# Shaping a minibinder for an AsnC/Lrp-family protein

The starting design is an 81-residue minibinder: HKAKISKANFEAEIEAGPDGTIIVTLTQKNPKYKDDEEDDEMFEKRLRRLQRIIRNPKSEKEREKGMEEMAELIMDFFFNQ

Its target is a transcription regulator AsnC/Lrp ligand binding domain-containing protein from Micrococcales: MRALEEAGVIRGYHAELDPVAAGAGVEALIMVAVKEDARDQVPAITARLRTIPGVQRVYLIGGVHDLVIHVACESVPGLRDFLRTHLGSVPALGQTQTQIIFEQHPGAAVIPS

All structures and outcomes here are computed predictions, not laboratory measurements.

The binder's third strand pairs with a target strand, with backbone hydrogen bonds from binder V24, L26 and Q28 to target I100, T98 and T96. Alongside, a target helix running from V76 to R84 meets the binder's loop residue Y33, first-helix residues D40, F43, E44 and L47, and second-helix residues F77 and F78. Each step is compared with the working design, the best one so far.

## The paired strand and its surroundings

Step 1. What does I23V+Q28I+E44H do to the starting design?

Result: Predicted binding is far weaker, and the variant is dropped. Originally, binder Q28 pairs with target T96, E44 rests on target P77, and I23 has no consistent partner. The variant cannot be placed reliably, so contacts cannot show which substitution matters.

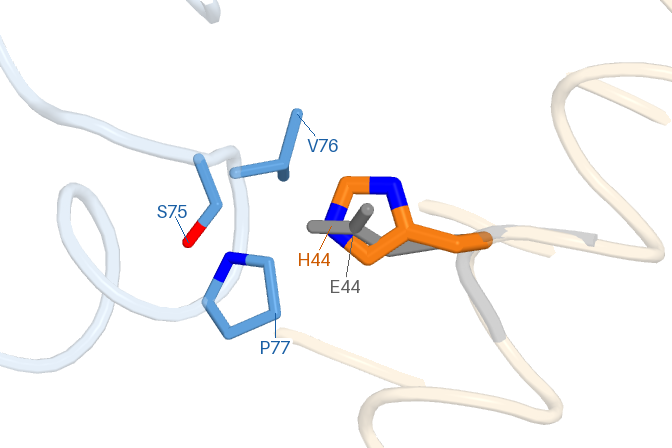
E44H beside target S75, V76 and P77, with the old side chain gray, the new one orange and target residues blue. Throughout, dashed lines are the polar contacts of just the one model drawn; only those that persist from model to model count as bonds in the text.

Step 2. How does Y33M+K34M+F77E fare?

Result: Predicted affinity is much lower, so the start stays. Binder Y33 and F77 normally lie against the target helix, which K34 only grazes. Losing both rings plausibly strips away packing, but no dependable complex emerges to confirm this.

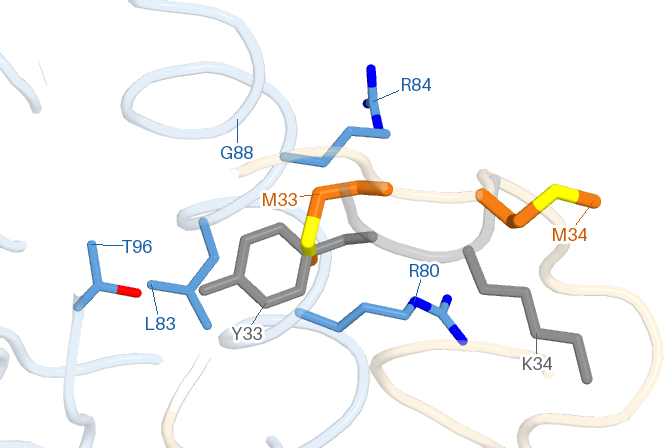
Y33M and K34M near target R80, L83, R84, G88 and T96.

Step 3. What follows from V24H+E44L+F77I?

Result: Predicted binding is greatly reduced, and the set is discarded. Beforehand, binder V24 covers target I100 and F102, while binder E44 and F77 meet target P77. Polar histidine may suit that nonpolar strand surface poorly, but the variant's placement is uncertain and no substitution is isolated.

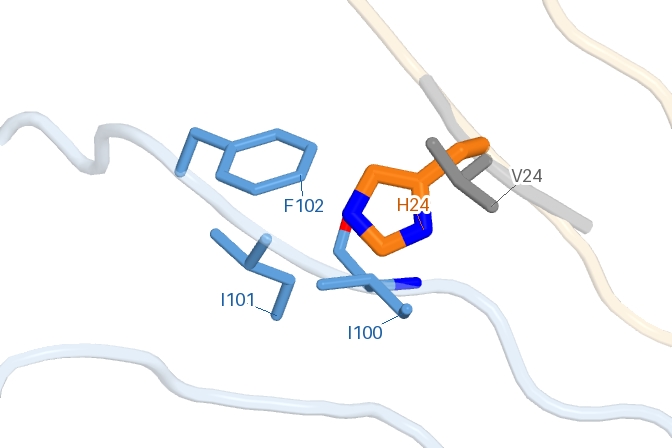
V24H overlaid on the earlier pose, with target I100, I101 and F102.

Step 4. Does D35E change anything?

Result: Predicted binding is essentially unchanged, and D35 stays. Either acidic side chain only brushes target R84, so the extra length appears to add little.

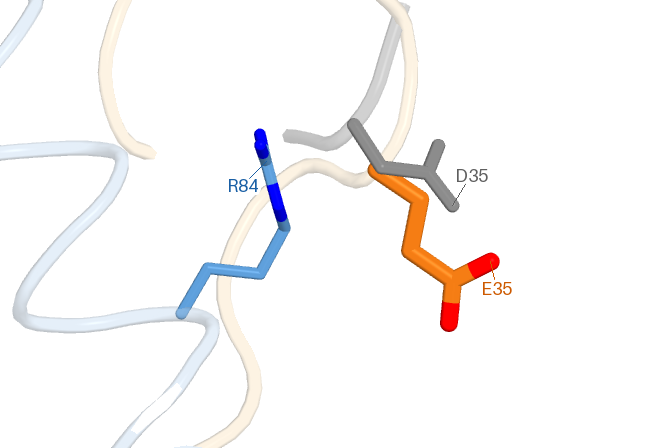
D35E near target R84.

## The first helix and the sheet

Step 5. What is the effect of R55W?

Result: Predicted binding is stronger, and W55 enters the working design. The first helix's arginine hardly reaches target F102 and E103, whereas tryptophan lies against target E103 and Q104. Binder G20 and I22 also gain backbone hydrogen bonds to target Q104 and F102, suggesting that the broad ring steadies this end of the pairing.

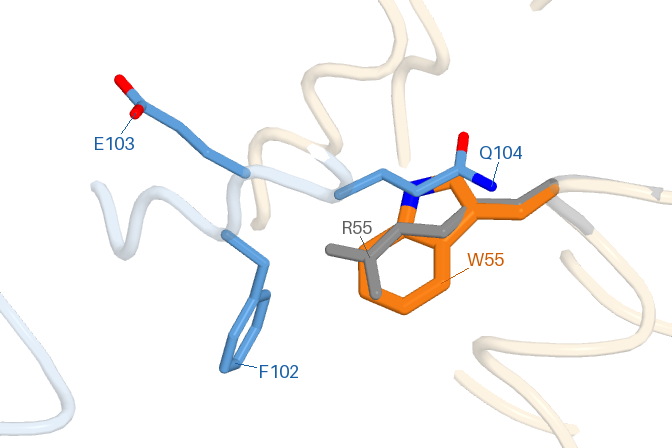
R55W with target F102, E103 and Q104, the old binder overlaid on the new pose.

Step 6. How does F43V compare?

Result: Predicted affinity is lower, so F43 stays. Its ring covers target V76 and P77, while valine makes no lasting contact. The shorter side chain probably cannot reach this hydrophobic patch.

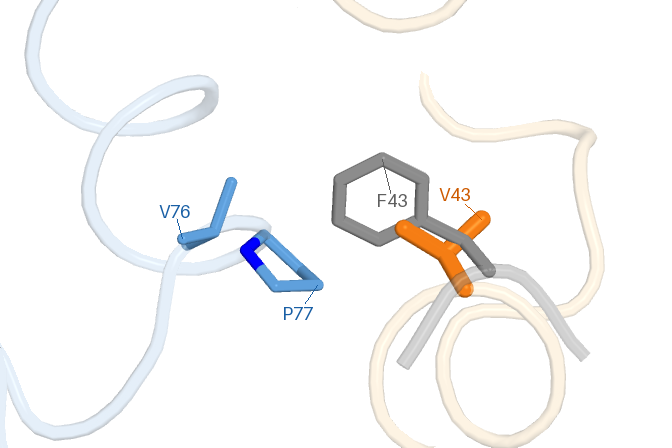
F43V beside target V76 and P77.

Step 7. What happens with G17F, in the second strand?

Result: Predicted binding is greatly improved, and F17 is kept. Neither residue touches the target consistently, so direct contact offers no explanation. Binder M70 and I74 now meet target F102, although hydrogen bonds from binder G20 and Y33 disappear. The ring may act indirectly, by adjusting the binder's fold.

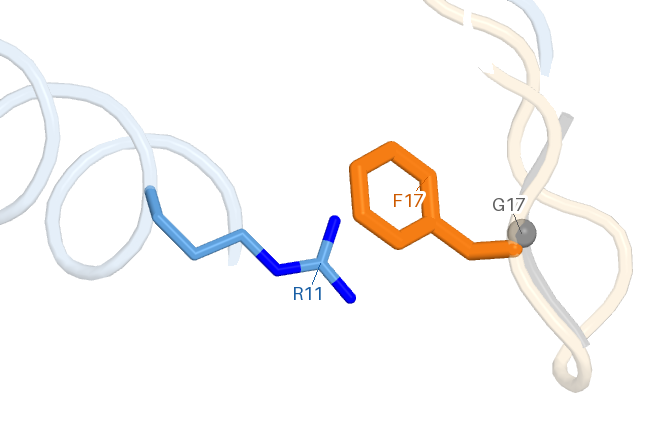
G17F shown with target R11.

Step 8. What comes of N30G+D36E+W55R?

Result: Predicted binding is much weaker, and the working design stands. Binder position 30 has no regular partner either way. D36 makes a backbone hydrogen bond with target R80, which E36 merely skims, and R55 still meets target Q104 as W55 does. This step alone cannot apportion the loss.

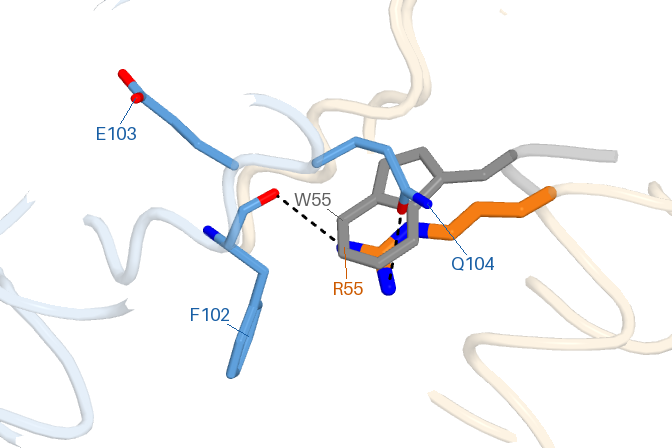
W55R, within the combined variant, near target F102, E103 and Q104.

Step 9. What does W55R do alone?

Result: It is expected to reduce affinity sharply, so W55 remains. Packing against target Q104 gives way to glancing contact with target F102 and E103. The reversal suffices for a large loss, perhaps because flexible arginine provides a less settled surface than tryptophan.

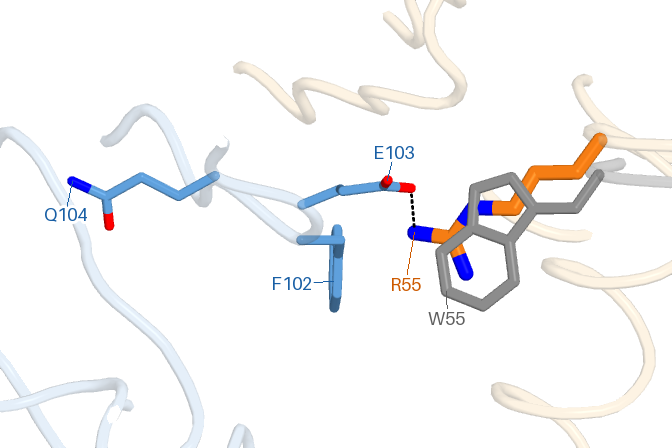
W55R alone, near target F102, E103 and Q104.

## Around the target helix and neighboring strand

Step 10. How does the design respond to Q28E?

Result: Predicted affinity is about the same, and Q28 stays. Both residues pair with target T96 through the backbone, an interaction that apparently tolerates the added charge.

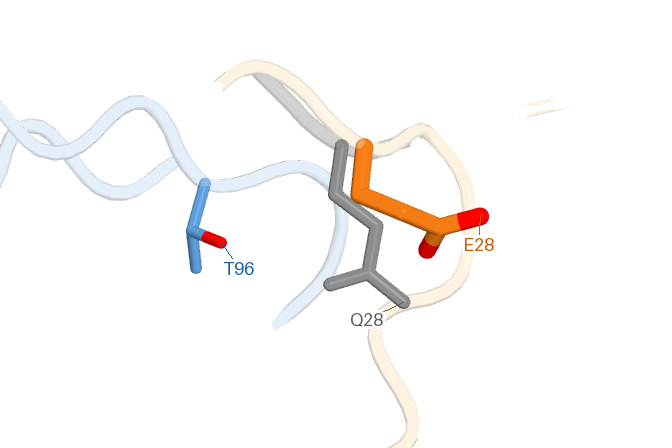
Q28E beside target T96.

Step 11. What does K29N+K34R+F77Y bring?

Result: Predicted binding is improved, and all three are carried forward. Binder N29 hydrogen-bonds to target Q95, which K29 scarcely reaches. Y77 keeps the ring's packing on target P77 and R80, loses that on V76, and adds a hydrogen bond to R80. Binder R34 brings a like charge near target R80, a possible cost. The new hydrogen bonds may outweigh it, but no substitution can be credited individually.

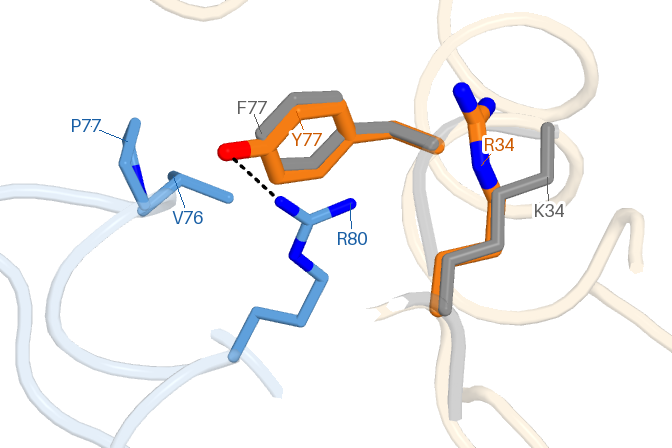
F77Y and K34R around target V76, P77 and R80.

Step 12. Where does D40F lead?

Result: Predicted affinity is far lower, so D40 is retained. Aspartate touches target P77, and phenylalanine reaches V76 as well. However, binder F43 loses target P77, and binder I22 loses target F102. The bulky ring may crowd a patch that is already occupied.

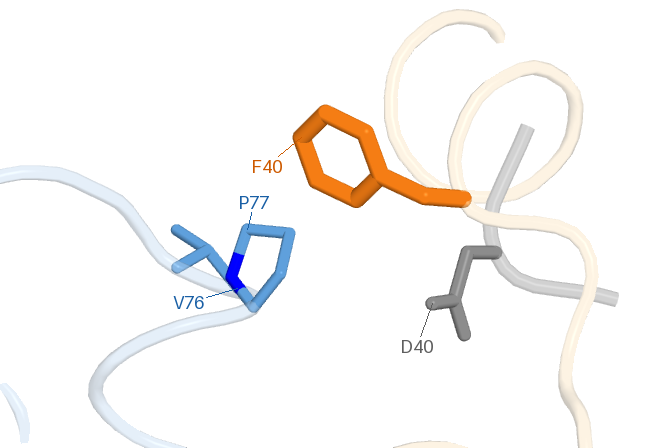
D40F with target V76 and P77, the old binder overlaid on the new pose.

Step 13. What about N56H, in the loop after the first helix?

Result: Predicted binding is markedly weaker, and N56 stays. Asparagine lightly touches target Q104, while histidine has no stable contact. Binder W55 also leaves Q104, and binder Y77 loses its backbone hydrogen bond with target R80, so the damage may spread through other residues.

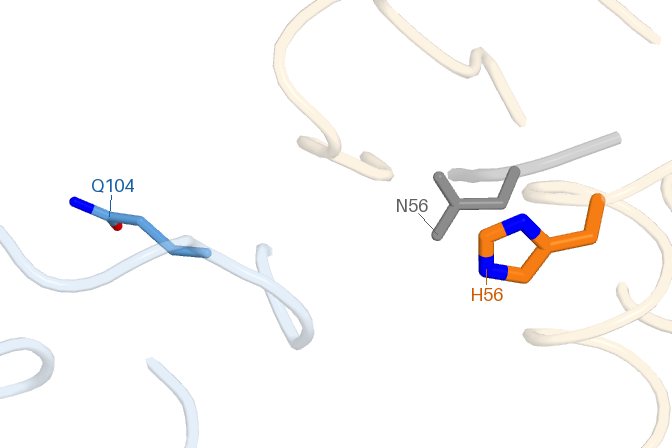
N56H near target Q104.

Step 14. How does Q28Y fare?

Result: It is expected to enhance affinity, and Y28 joins the working design. Tyrosine preserves the backbone pairing with target T96, lies against T96 and T98, and hydrogen-bonds to T98. A ring with a polar tip seems to use surface that neither glutamine nor glutamate covers.

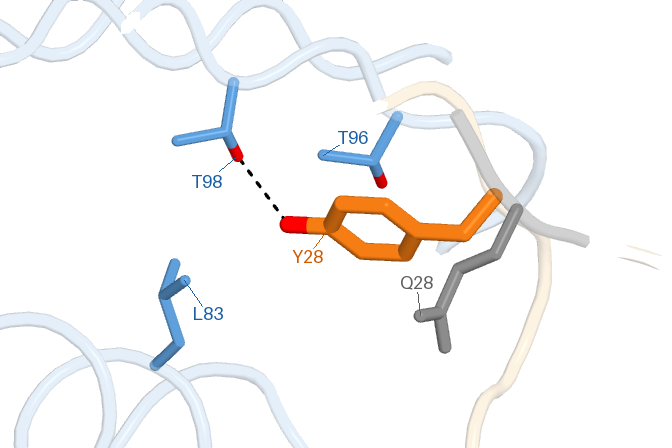
Q28Y among target L83, T96 and T98.

Step 15. What is the outcome of F78D?

Result: Predicted binding is severely reduced, so F78 remains. Phenylalanine nestles among target V76, L79, R80, L83 and I100, bridging helix and strand. Aspartate only grazes R80, and is probably too small and too charged for this largely hydrophobic site.

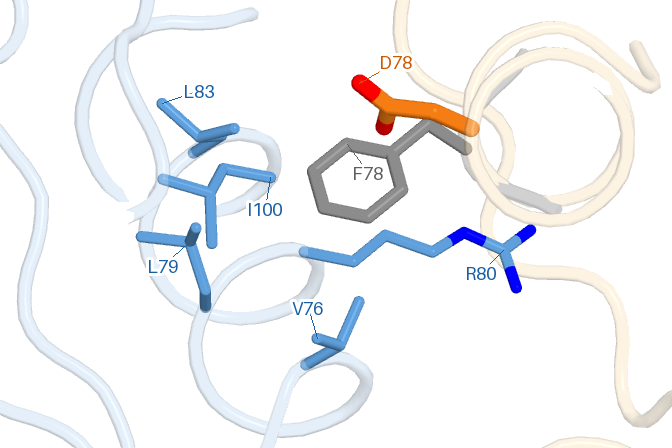
F78D among target V76, L79, R80, L83 and I100.

Step 16. What happens with Y33E?

Result: Predicted affinity is much lower, and Y33 is kept. Tyrosine rests on target L83, R84 and G88, whereas glutamate makes only faint contact with R84. Opposite charge appears to be a poor replacement for the ring's packing.

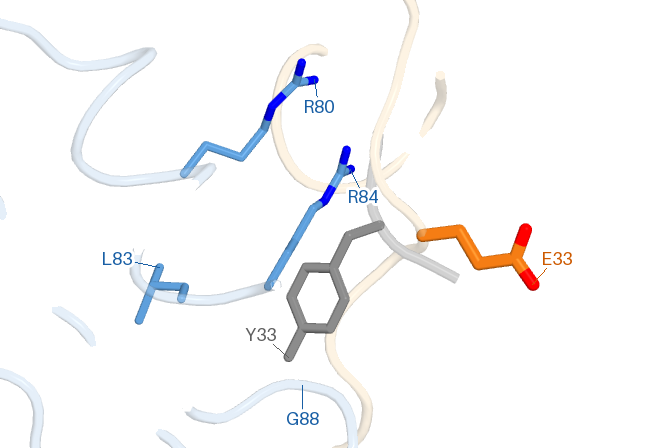
Y33E near target R80, L83, R84 and G88.

## The whole interface

The best design carries G17F+Q28Y+K29N+K34R+R55W+F77Y. Its predicted binding is far stronger than the start's, and its interface is modelled with confidence.

Its sequence is: HKAKISKANFEAEIEAFPDGTIIVTLTYNNPKYRDDEEDDEMFEKRLRRLQRIIWNPKSEKEREKGMEEMAELIMDYFFNQ

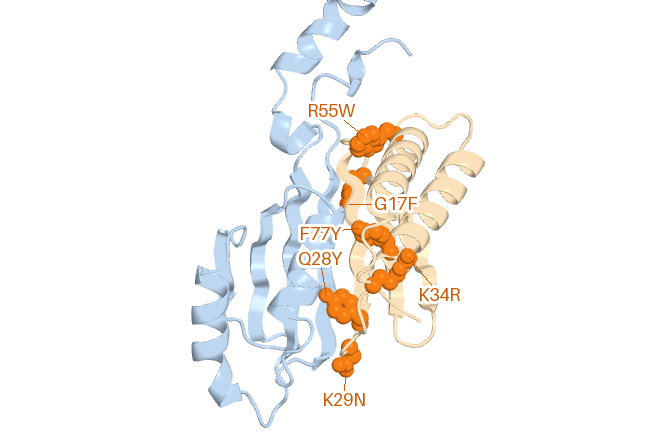
The final complex, with the target pale blue, the binder pale orange and side chains that differ from the start as orange spheres.

The predictions favor a binder strand whose positions 22, 24, 26 and 28 pair with target F102, I100, T98 and T96, supported by aromatic side chains. Binder F43 covers target V76 and P77, binder F78 fills the hydrophobic site between helix and strand, and binder Y33 lies over target L83 and R84. Tyrosine at 28 and tryptophan at 55 add packing at opposite ends of the pairing. Binder F17 is favored without steady target contact, while Y77 is supported only together with N29 and R34.

The predictions argue against shrinking binder F43 to valine, placing a bulky ring at 40, returning arginine to 55 or putting histidine at 56. They also disfavor trading the rings at 33 and 78 for acids, even with target arginines close by.